Substitutions in a nanobody against a NifU domain protein

The target is the NIF system FeS cluster assembly NifU N-terminal domain-containing protein.

Target sequence: MEKGIPSDMYREHILELYKSPSNFGTLKNPSHESTEYNSVCGDEITIQLLIKNKVVKDIKFSGSGCVISTVSASLLTDKIKGMSPEDVKELSNKDILKLLKIKITPARIKCALLSLEAAKKALK

Starting nanobody sequence: QVQLVESGGGLVQPRGSLRLSCAASGFTFSDAKMSWYRQAPGKEREMVSTIAGFNGKTNYSDSVKGRFTISRDNAKNTVYLHMNSLKPEDTAVYYCNAQDIEFDPWGQGTQVTVSS

The predicted pose of the binder on its target:
């Protein structure tokens, strides 16, 4: 996402990601997997990782969610591909909120963080 | 203007059925996650069921799983909740909610009363 994009253009980019998210799907033989569920809003995200030679070689996410949780998962999985598991574990909630580049209401913060929680738990 | 209008509530006997409808306007319905929540007297609002706009995937709270079915009709901008095998514990005001990138509107609610 480029810095300085006008709000309306960035909003349309977010909607494009929602409709066609990066890394959506499943892996045949994941090395790590976790599913996280937010009972308050009903969002569900599954993260599957393939780790080889201490690197996230491939990653997929699936599930159901709102625009925020789905776009967050798409952006996060793009960021994680190529990282070490240790670096993934060091990602903060603040790092993920920065990827979205939109204001997240308090009620929707858990939706924005769901994929990060799934990724970290998959690596436990 | 963004609006959600619920309908279909009423009084029903235990083990009966109802269909709730929520008509949406003022936003792109097909993009939104649509949800039903309910609030019984003296309790906090709780999620009942959701249906994603992206892939149509559904989720249900454990208390209604197997008894309730959520569906959407994008041509009519309407989400439904088919409630079967109703119990007195299902008595509540049922609210429709939509979530897209900008809007998080709620409907006014429709009362469902299950009496023995």
């Amino acid at each position: 996402m480029e810095k300085g994009i006008p709000s309306d253009m960035y909003r349309e980019h977010i909607l494009e990601l929602y409709k066609s998210p990066s890394n959506f799907g499943t892996l045949k033989n994941p090395s790590h997997e976790s599913t996280e569920y937010n009972s308050v809003c009903g969002d569900e995200i599954t993260i599957q990782l393939l780790i080889k030679n201490k690197v996230v070689k491939d990653i997929k996410f699936s599930g159901s969610g709102c625009v925020i949780s789905t776009v967050s998962a798409s952006l996060l999985t793009d960021k994680i591909k190529g990282m070490s598991p240790e670096d993934v574990k060091e990602l903060s909630n603040k790092d993920i909120l920065k990827l979205l580049k939109i204001k997240i209401t308090p009620a929707r913060i858990k939706c924005a963080l769901l994929s990060l929680e799934a990724a970290k738990k998959a690596l436990k | 203007q963004v609006q959600l209008v619920e309908s279909g509530g009423g009084l029903v006997q235990p083990r009966g059925s109802l269909r709730l409808s929520c008509a949406a306007s003022g936003f792109t319905f097909s993009d939104a996650k649509m949800s039903w929540y309910r609030q019984a007297p003296g309790k906090e609002r709780e999620m009942v069921s959701t249906i994603a706009g992206f892939n149509g995937k559904t989720n249900y709270s454990d208390s209604v799983k197997g008894r309730f079915t959520i569906s959407r009709d994008n041509a009519k901008n309407t989400v439904y909740l088919h409630m079967n095998s109703l119990k007195p514990e299902d008595t509540a005001v049922y609210y429709c909610n939509a979530q897209d990138i900008e809007f998080d509107p709620w409907g006014q609610g429709t009362q469902v009363t299950v009496s023995s």

Every structure and every effect on binding described here is computed rather than measured.

Round 1. Problem: In the binder's CDR2 loop, Gly53 and Phe54 make backbone hydrogen bonds to target Tyr18, and Phe54 rests against target Tyr18, Pro21 and Phe24. After Gly53Leu and Phe54Val, does the binder bind more or less avidly? Solution: Less avidly, by prediction, so the starting sequence remains the working design. No reliable pose emerges. Leucine may crowd the turn, or valine may cover too little of the patch.

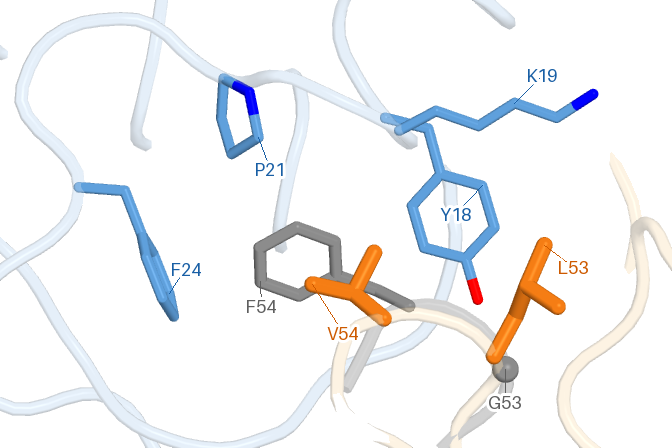
Gly53Leu and Phe54Val near target Tyr18, Pro21 and Phe24, with old side chains gray, new ones orange and target residues blue. Throughout, dashed lines are the polar contacts of just the one model drawn; a bond that most other predictions lack is treated as absent in the text.

Round 2. Problem: Phe54Tyr adds a hydroxyl to the binder ring lying against target Tyr18, Pro21 and Phe24. Is it positive, negative or null for affinity? Solution: Negative, the model suggests, and it is dropped. The binder's placement becomes uncertain, perhaps because this largely nonpolar patch offers the hydroxyl no good partner.

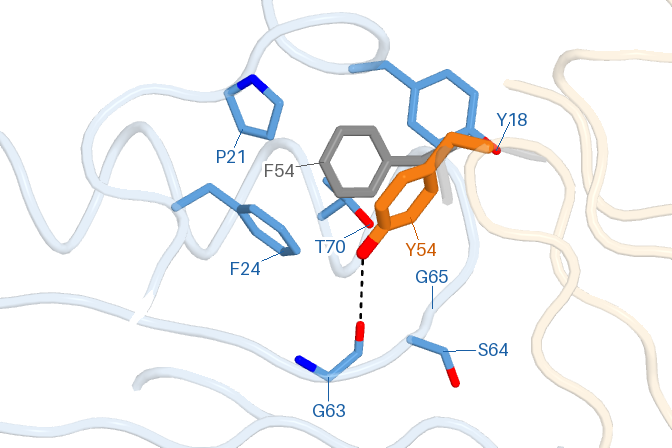
Phe54Tyr near target Tyr18, Pro21 and Phe24.

Round 3. Problem: Binder Asn55 hydrogen-bonds to the backbone of target Gly63, while Ile101 in CDR3 nestles among the target's helical Arg11, Ile14, Leu15 and Val67. Do Asn55Ser and Ile101Tyr strengthen or weaken the complex? Solution: They are predicted to weaken it and are discarded. Without a dependable pose, the cause is conjecture: serine may be too short, or tyrosine too bulky.

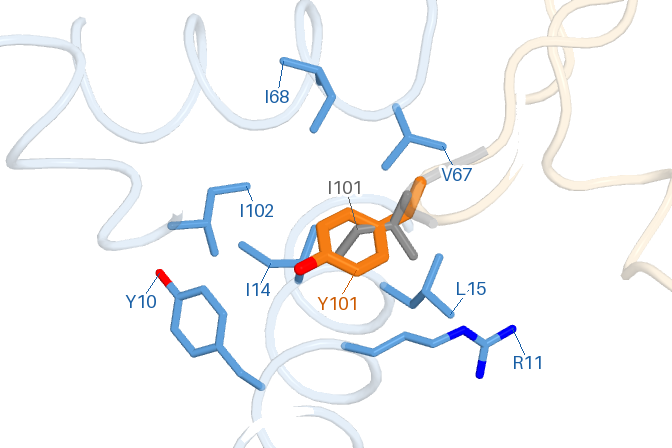
Ile101Tyr near target Arg11, Ile14, Leu15 and Val67.

Round 4. Problem: Asp104 in the binder's CDR3 has no lasting contact with the target. How does Asp104Tyr change affinity? Solution: It lowers predicted affinity, so aspartate stays. The variant cannot be placed with confidence, and the contacts do not explain the loss.

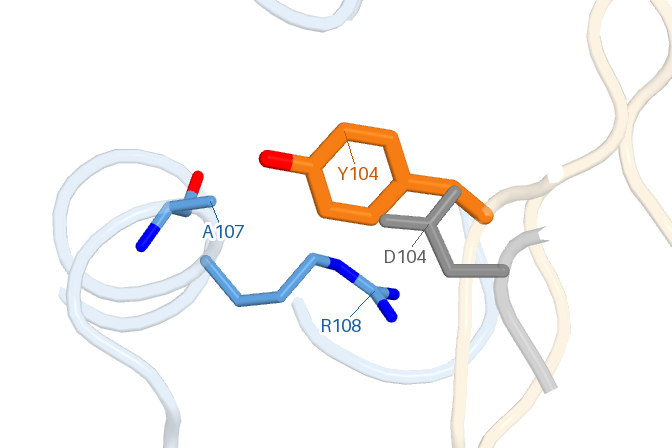
Asp104Tyr near target Ala107 and Arg108.

Round 5. Problem: In the binder's CDR1, Ala32 grazes target Tyr18, while Lys33 forms a salt bridge with target Asp43, hydrogen-bonds to the Cys41 backbone and touches Gly65 and Cys66. Binder Asn59 hydrogen-bonds to target Ser64 and the Gly42 backbone. How do Ala32Ile, Lys33Ala and Asn59His rate as modifications to binding? Solution: Harmful, as computed, and none is kept. No clear binding mode appears. Losing lysine's polar contacts is a plausible cause, though the other substitutions may contribute.

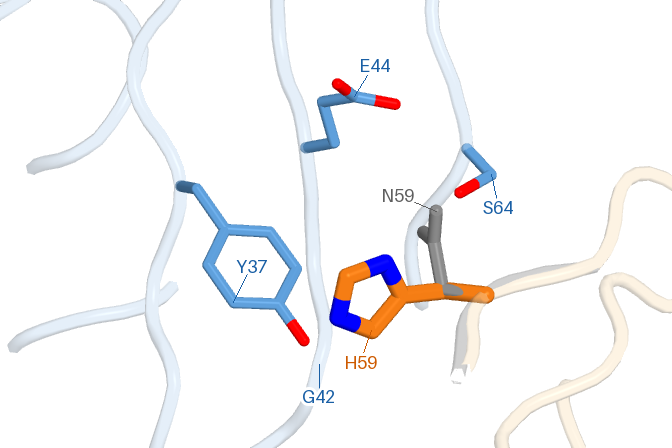
Asn59His, laid onto the earlier design's pose, near target Gly42, Glu44 and Ser64.

Round 6. Problem: Binder Lys33 pairs with target Asp43, binder Phe54 covers the target's Tyr18 patch, and binder Asn59 bonds to target Gly42 and Ser64. Following Lys33Tyr, Phe54Tyr and Asn59Ser, how does the binder compare with the working design? Solution: It is expected to bind worse and is set aside. Its pose is unresolved. Phe54Tyr is already unfavorable alone, and removing the charge at 33 and shortening 59 may add to the cost.

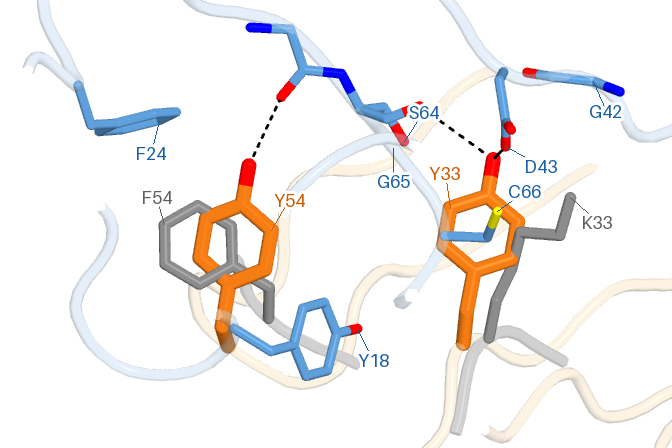
Lys33Tyr and Phe54Tyr near target Tyr18, Phe24, Asp43 and Cys66.

Round 7. Problem: Binder Lys33 and Asn59 make polar contacts along target Cys41, Gly42 and Asp43. After Lys33Arg and Asn59Ile, is binding more or less avid? Solution: Less avid in the model, so both original residues stay. No trustworthy pose results. Arginine keeps the charge but may fit differently, while isoleucine's side chain cannot supply asparagine's hydrogen bonds.

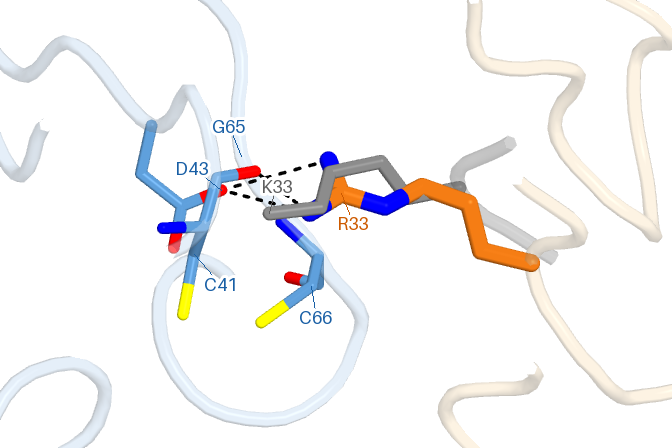
Lys33Arg near target Cys41, Asp43, Gly65 and Cys66.

Round 8. Problem: Binder Gly53 and Phe54 bond through their backbones to target Tyr18, and binder Ile101 contacts target Arg11, Ile14, Leu15 and Val67. Are Gly53Ala, Phe54Leu and Ile101Leu positive, negative or null for affinity? Solution: Positive, by prediction, and all three enter the working design. Ala53 only brushes target Tyr18, Leu54 lies against target Pro21 and Phe24, and Leu101 keeps isoleucine's four partners. Binder Thr50 also gains contact with target Gly42. Better nonpolar fit may outweigh the two lost hydrogen bonds, but no single substitution can take the credit.

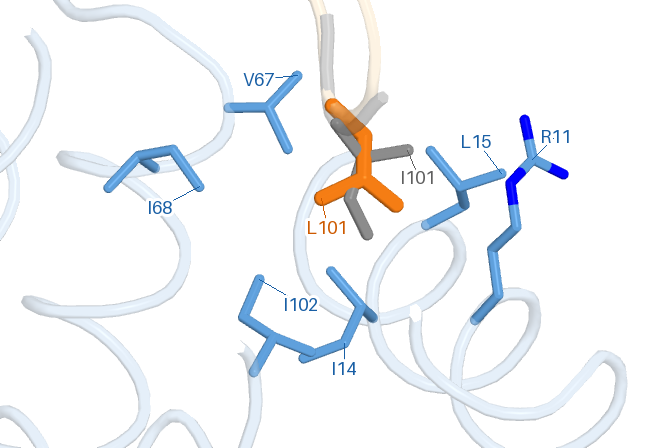
Ile101Leu near target Arg11, Ile14, Leu15 and Val67.

Round 9. Problem: Binder Lys33 pairs with target Asp43, binder Ala52 sits against target Ser64, and binder Asn55 contacts target Phe24 and the Gly63 backbone. Do Lys33Tyr, Ala52Arg and Asn55Asp strengthen or weaken the complex? Solution: They greatly weaken the modelled complex and are rejected. The binder finds no convincing placement. Tyrosine cannot keep the salt bridge, and arginine may be too large for the space beside the target's strand.

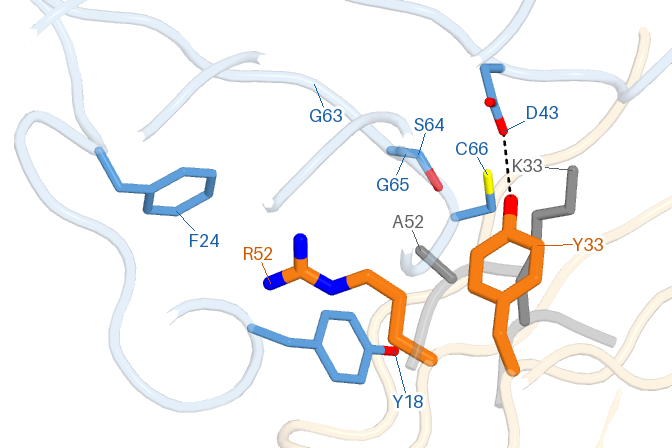
Lys33Tyr and Ala52Arg near target Asp43, Ser64 and Gly65.

Round 10. Problem: Binder Asp31 forms a salt bridge with target Lys19 and meets Tyr18 through packing and a backbone hydrogen bond. Binder Gln99 leans on target Arg108. How do Asp31Leu and Gln99Arg change affinity? Solution: They raise predicted affinity, and both are carried forward. Leu31 keeps the backbone bond and packs against target Tyr18 and Lys19, while Arg99 touches target Cys66. The backbones of binder Leu101 and Phe103 gain hydrogen bonds to target Arg108. Binder Leu54 shifts from target Pro21 and Phe24 to Lys19, and binder Asn55 also leaves Phe24. The new packing and bonds may repay the lost salt bridge, though the two substitutions' shares are unknown.

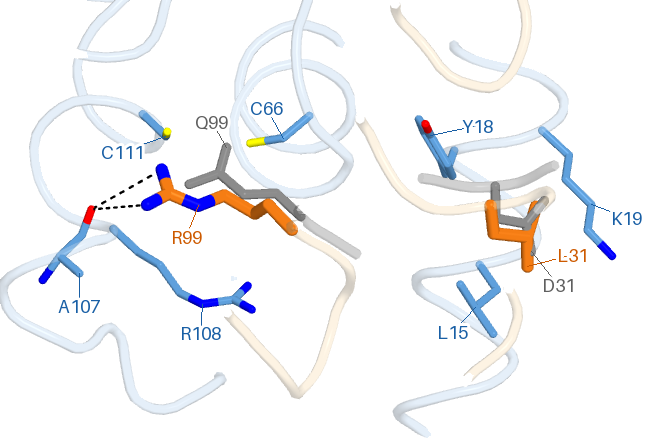
Asp31Leu and Gln99Arg near target Tyr18, Lys19, Cys66 and Arg108.

Round 11. Problem: Binder Ala53 skims target Tyr18, and binder Leu54 covers Tyr18 and Lys19. Binder Leu101 touches target Arg11, Ile14 and Leu15 and bonds to Arg108. How do the reversions Ala53Gly, Leu54Phe and Leu101Ile rate as modifications to binding? Solution: Harmful, by calculation, so the working design stands. Gly53 regains its bond to target Tyr18, but Phe54 packs only against that tyrosine, and Ile101 trades target Arg11 and Leu15 for Val67. Together the leucines seem to cover this helix better.

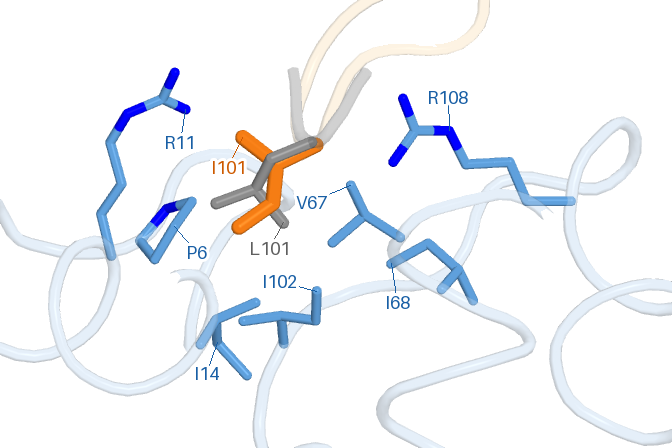
Leu101Ile near target Arg11, Ile14, Val67 and Arg108.

Round 12. Problem: Binder Leu54 and Leu101 lie along the target helix carrying Arg11 and Lys19, and binder Asp104 now forms a salt bridge with target Arg108. Following Leu54Glu, Leu101Tyr and Asp104Gly, how does the binder compare with the working design? Solution: It is predicted to bind far worse and is discarded. No credible pose is available, but replacing two aliphatic contacts while removing a salt bridge could account for the drop.

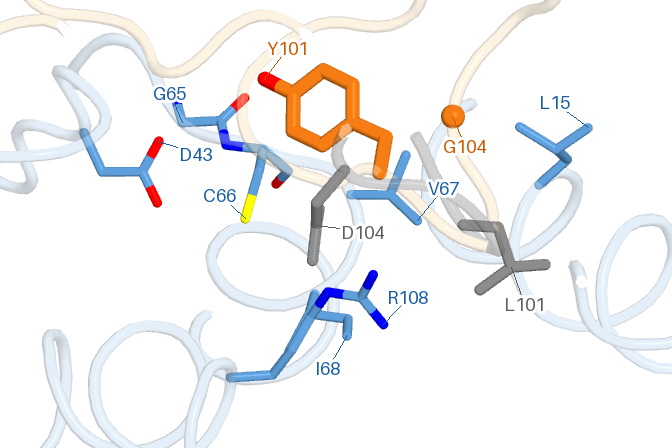
Leu101Tyr and Asp104Gly near target Leu15, Val67 and Arg108.

Round 13. Problem: Binder Leu54 rests on target Tyr18 and Lys19. After Leu54Lys, does the binder bind more or less avidly? Solution: Less avidly, the prediction says, and leucine stays. Lys54 reaches target Tyr18, Pro21 and Phe24 and hydrogen-bonds to the Lys19 backbone, but binder Leu31 loses its bond to Tyr18. The added contacts may not cover the cost of bringing a positive charge onto a nonpolar patch beside another lysine.

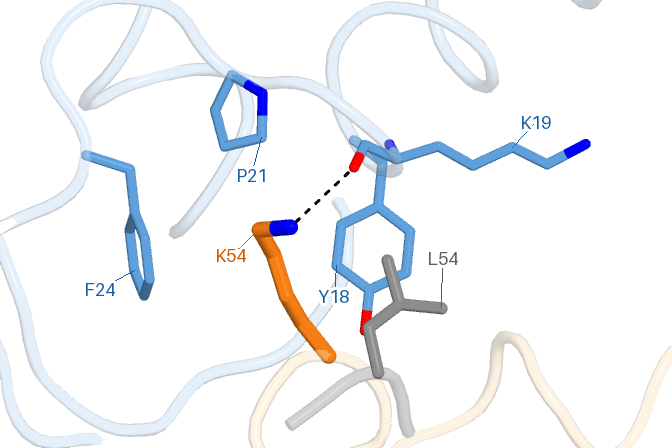
Leu54Lys near target Tyr18, Lys19, Pro21 and Phe24.

Round 14. Problem: Binder Ala53 lightly touches target Tyr18, binder Asn55 bonds to the target's Gly63 backbone, and binder Leu101 meets target Arg11, Ile14 and Leu15. Are Ala53Pro, Asn55Gln and Leu101Val positive, negative or null for affinity? Solution: Negative, as modelled, and none is adopted. Pro53 packs against target Tyr18 and Val101 keeps leucine's partners while adding target Val67, but Gln55 holds no stable contact. Binder Asp100 gains a salt bridge to target Arg11, whereas binder Leu31 loses target Tyr18 and Lys19 entirely. A reshaped CDR2 may be displacing CDR1.

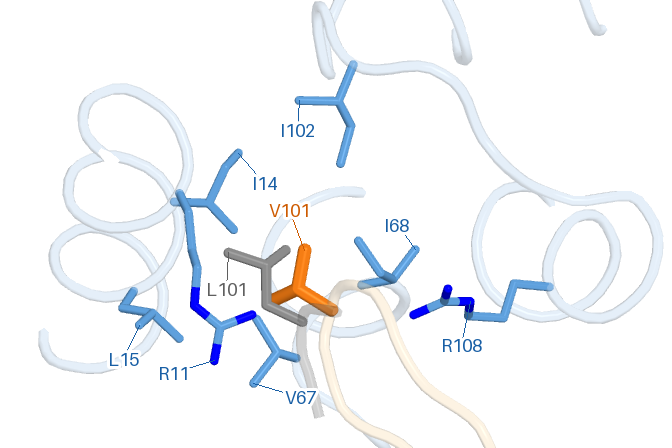
Leu101Val near target Arg11, Ile14, Leu15 and Val67.

Round 15. Problem: Binder Ala52 now scarcely reaches target Ser64 and Gly65, where a strand runs into a loop. Does Ala52Asp strengthen or weaken the complex? Solution: It greatly strengthens the predicted complex and joins the working design. Asp52 packs against target Ser64 and hydrogen-bonds to it and to the Gly65 backbone. Binder Lys33 switches its backbone partner from target Cys41 to Gly42, bonds to Ser64 and touches Gly65. Binder Leu31 and Asn55 lose their hydrogen bonds to the target. The short carboxylate probably satisfies donors that alanine cannot, and may also help position Lys33.

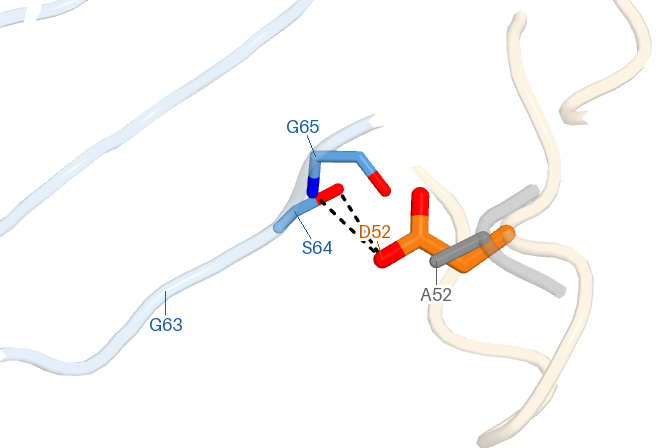
Ala52Asp near target Gly63, Ser64 and Gly65.

Round 16. Problem: Binder Lys33 links target Gly42, Asp43 and Ser64. Binder Arg99 lies against target Cys41 and Arg108, close to the latter's like charge. How do Lys33Arg and Arg99Asn change affinity? Solution: They sharply lower computed affinity, and neither is kept. Arg33 retains the salt bridge to target Asp43 and bonds to the Cys41 and Gly42 backbones, but loses Ser64 and Cys66. Asn99 touches target Cys66, and binder Tyr37 stops packing against target Val40. Disturbing lysine's network or losing Arg99's packing may outweigh any relief from repulsion.

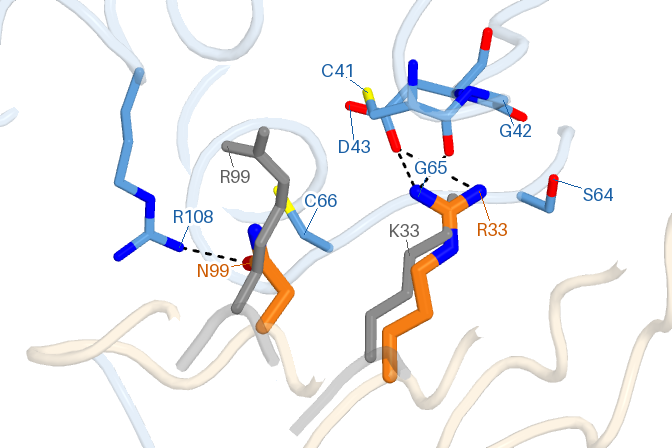
Lys33Arg and Arg99Asn near target Cys41, Asp43, Ser64 and Arg108.

The best design is that of round 15, carrying Asp31Leu, Ala52Asp, Gly53Ala, Phe54Leu, Gln99Arg and Ile101Leu. It is predicted to bind far better than the start, with moderate confidence in the modelled interface.

Final sequence: QVQLVESGGGLVQPRGSLRLSCAASGFTFSLAKMSWYRQAPGKEREMVSTIDALNGKTNYSDSVKGRFTISRDNAKNTVYLHMNSLKPEDTAVYYCNARDLEFDPWGQGTQVTVSS

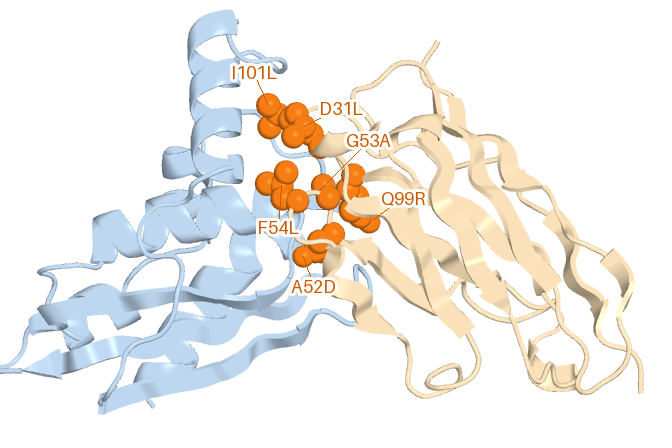
The final complex, with the target pale blue, the binder pale orange and side chains that differ from the start as orange spheres.

The predictions favor a polar center facing target Gly42, Asp43, Ser64 and Gly65. The binder supplies it with lysine at 33, asparagine at 59 and aspartate at 52, the only gain traced to a single substitution. Nearby, binder Tyr37 bonds to the target's Val40 backbone, and binder Lys57 pairs with target Glu44.

Along the target's helix, the predictions favor aliphatic side chains: binder leucines at 31 and 54 against target Tyr18 and Lys19, and at 101 against target Arg11, Ile14, Leu15 and neighboring Val67. A small alanine accompanies them at binder position 53. Binder Glu102 pairs with target Arg11, while binder Arg99, Asp100 and Asp104 contact target Arg108.

The predictions disfavor tyrosine or lysine at binder position 54 and tyrosine at 104, each tested alone. On the weaker evidence of combined substitutions, they also advise against replacing binder Lys33, Asn55 or Asn59, and against arginine at 52 or tyrosine at 101.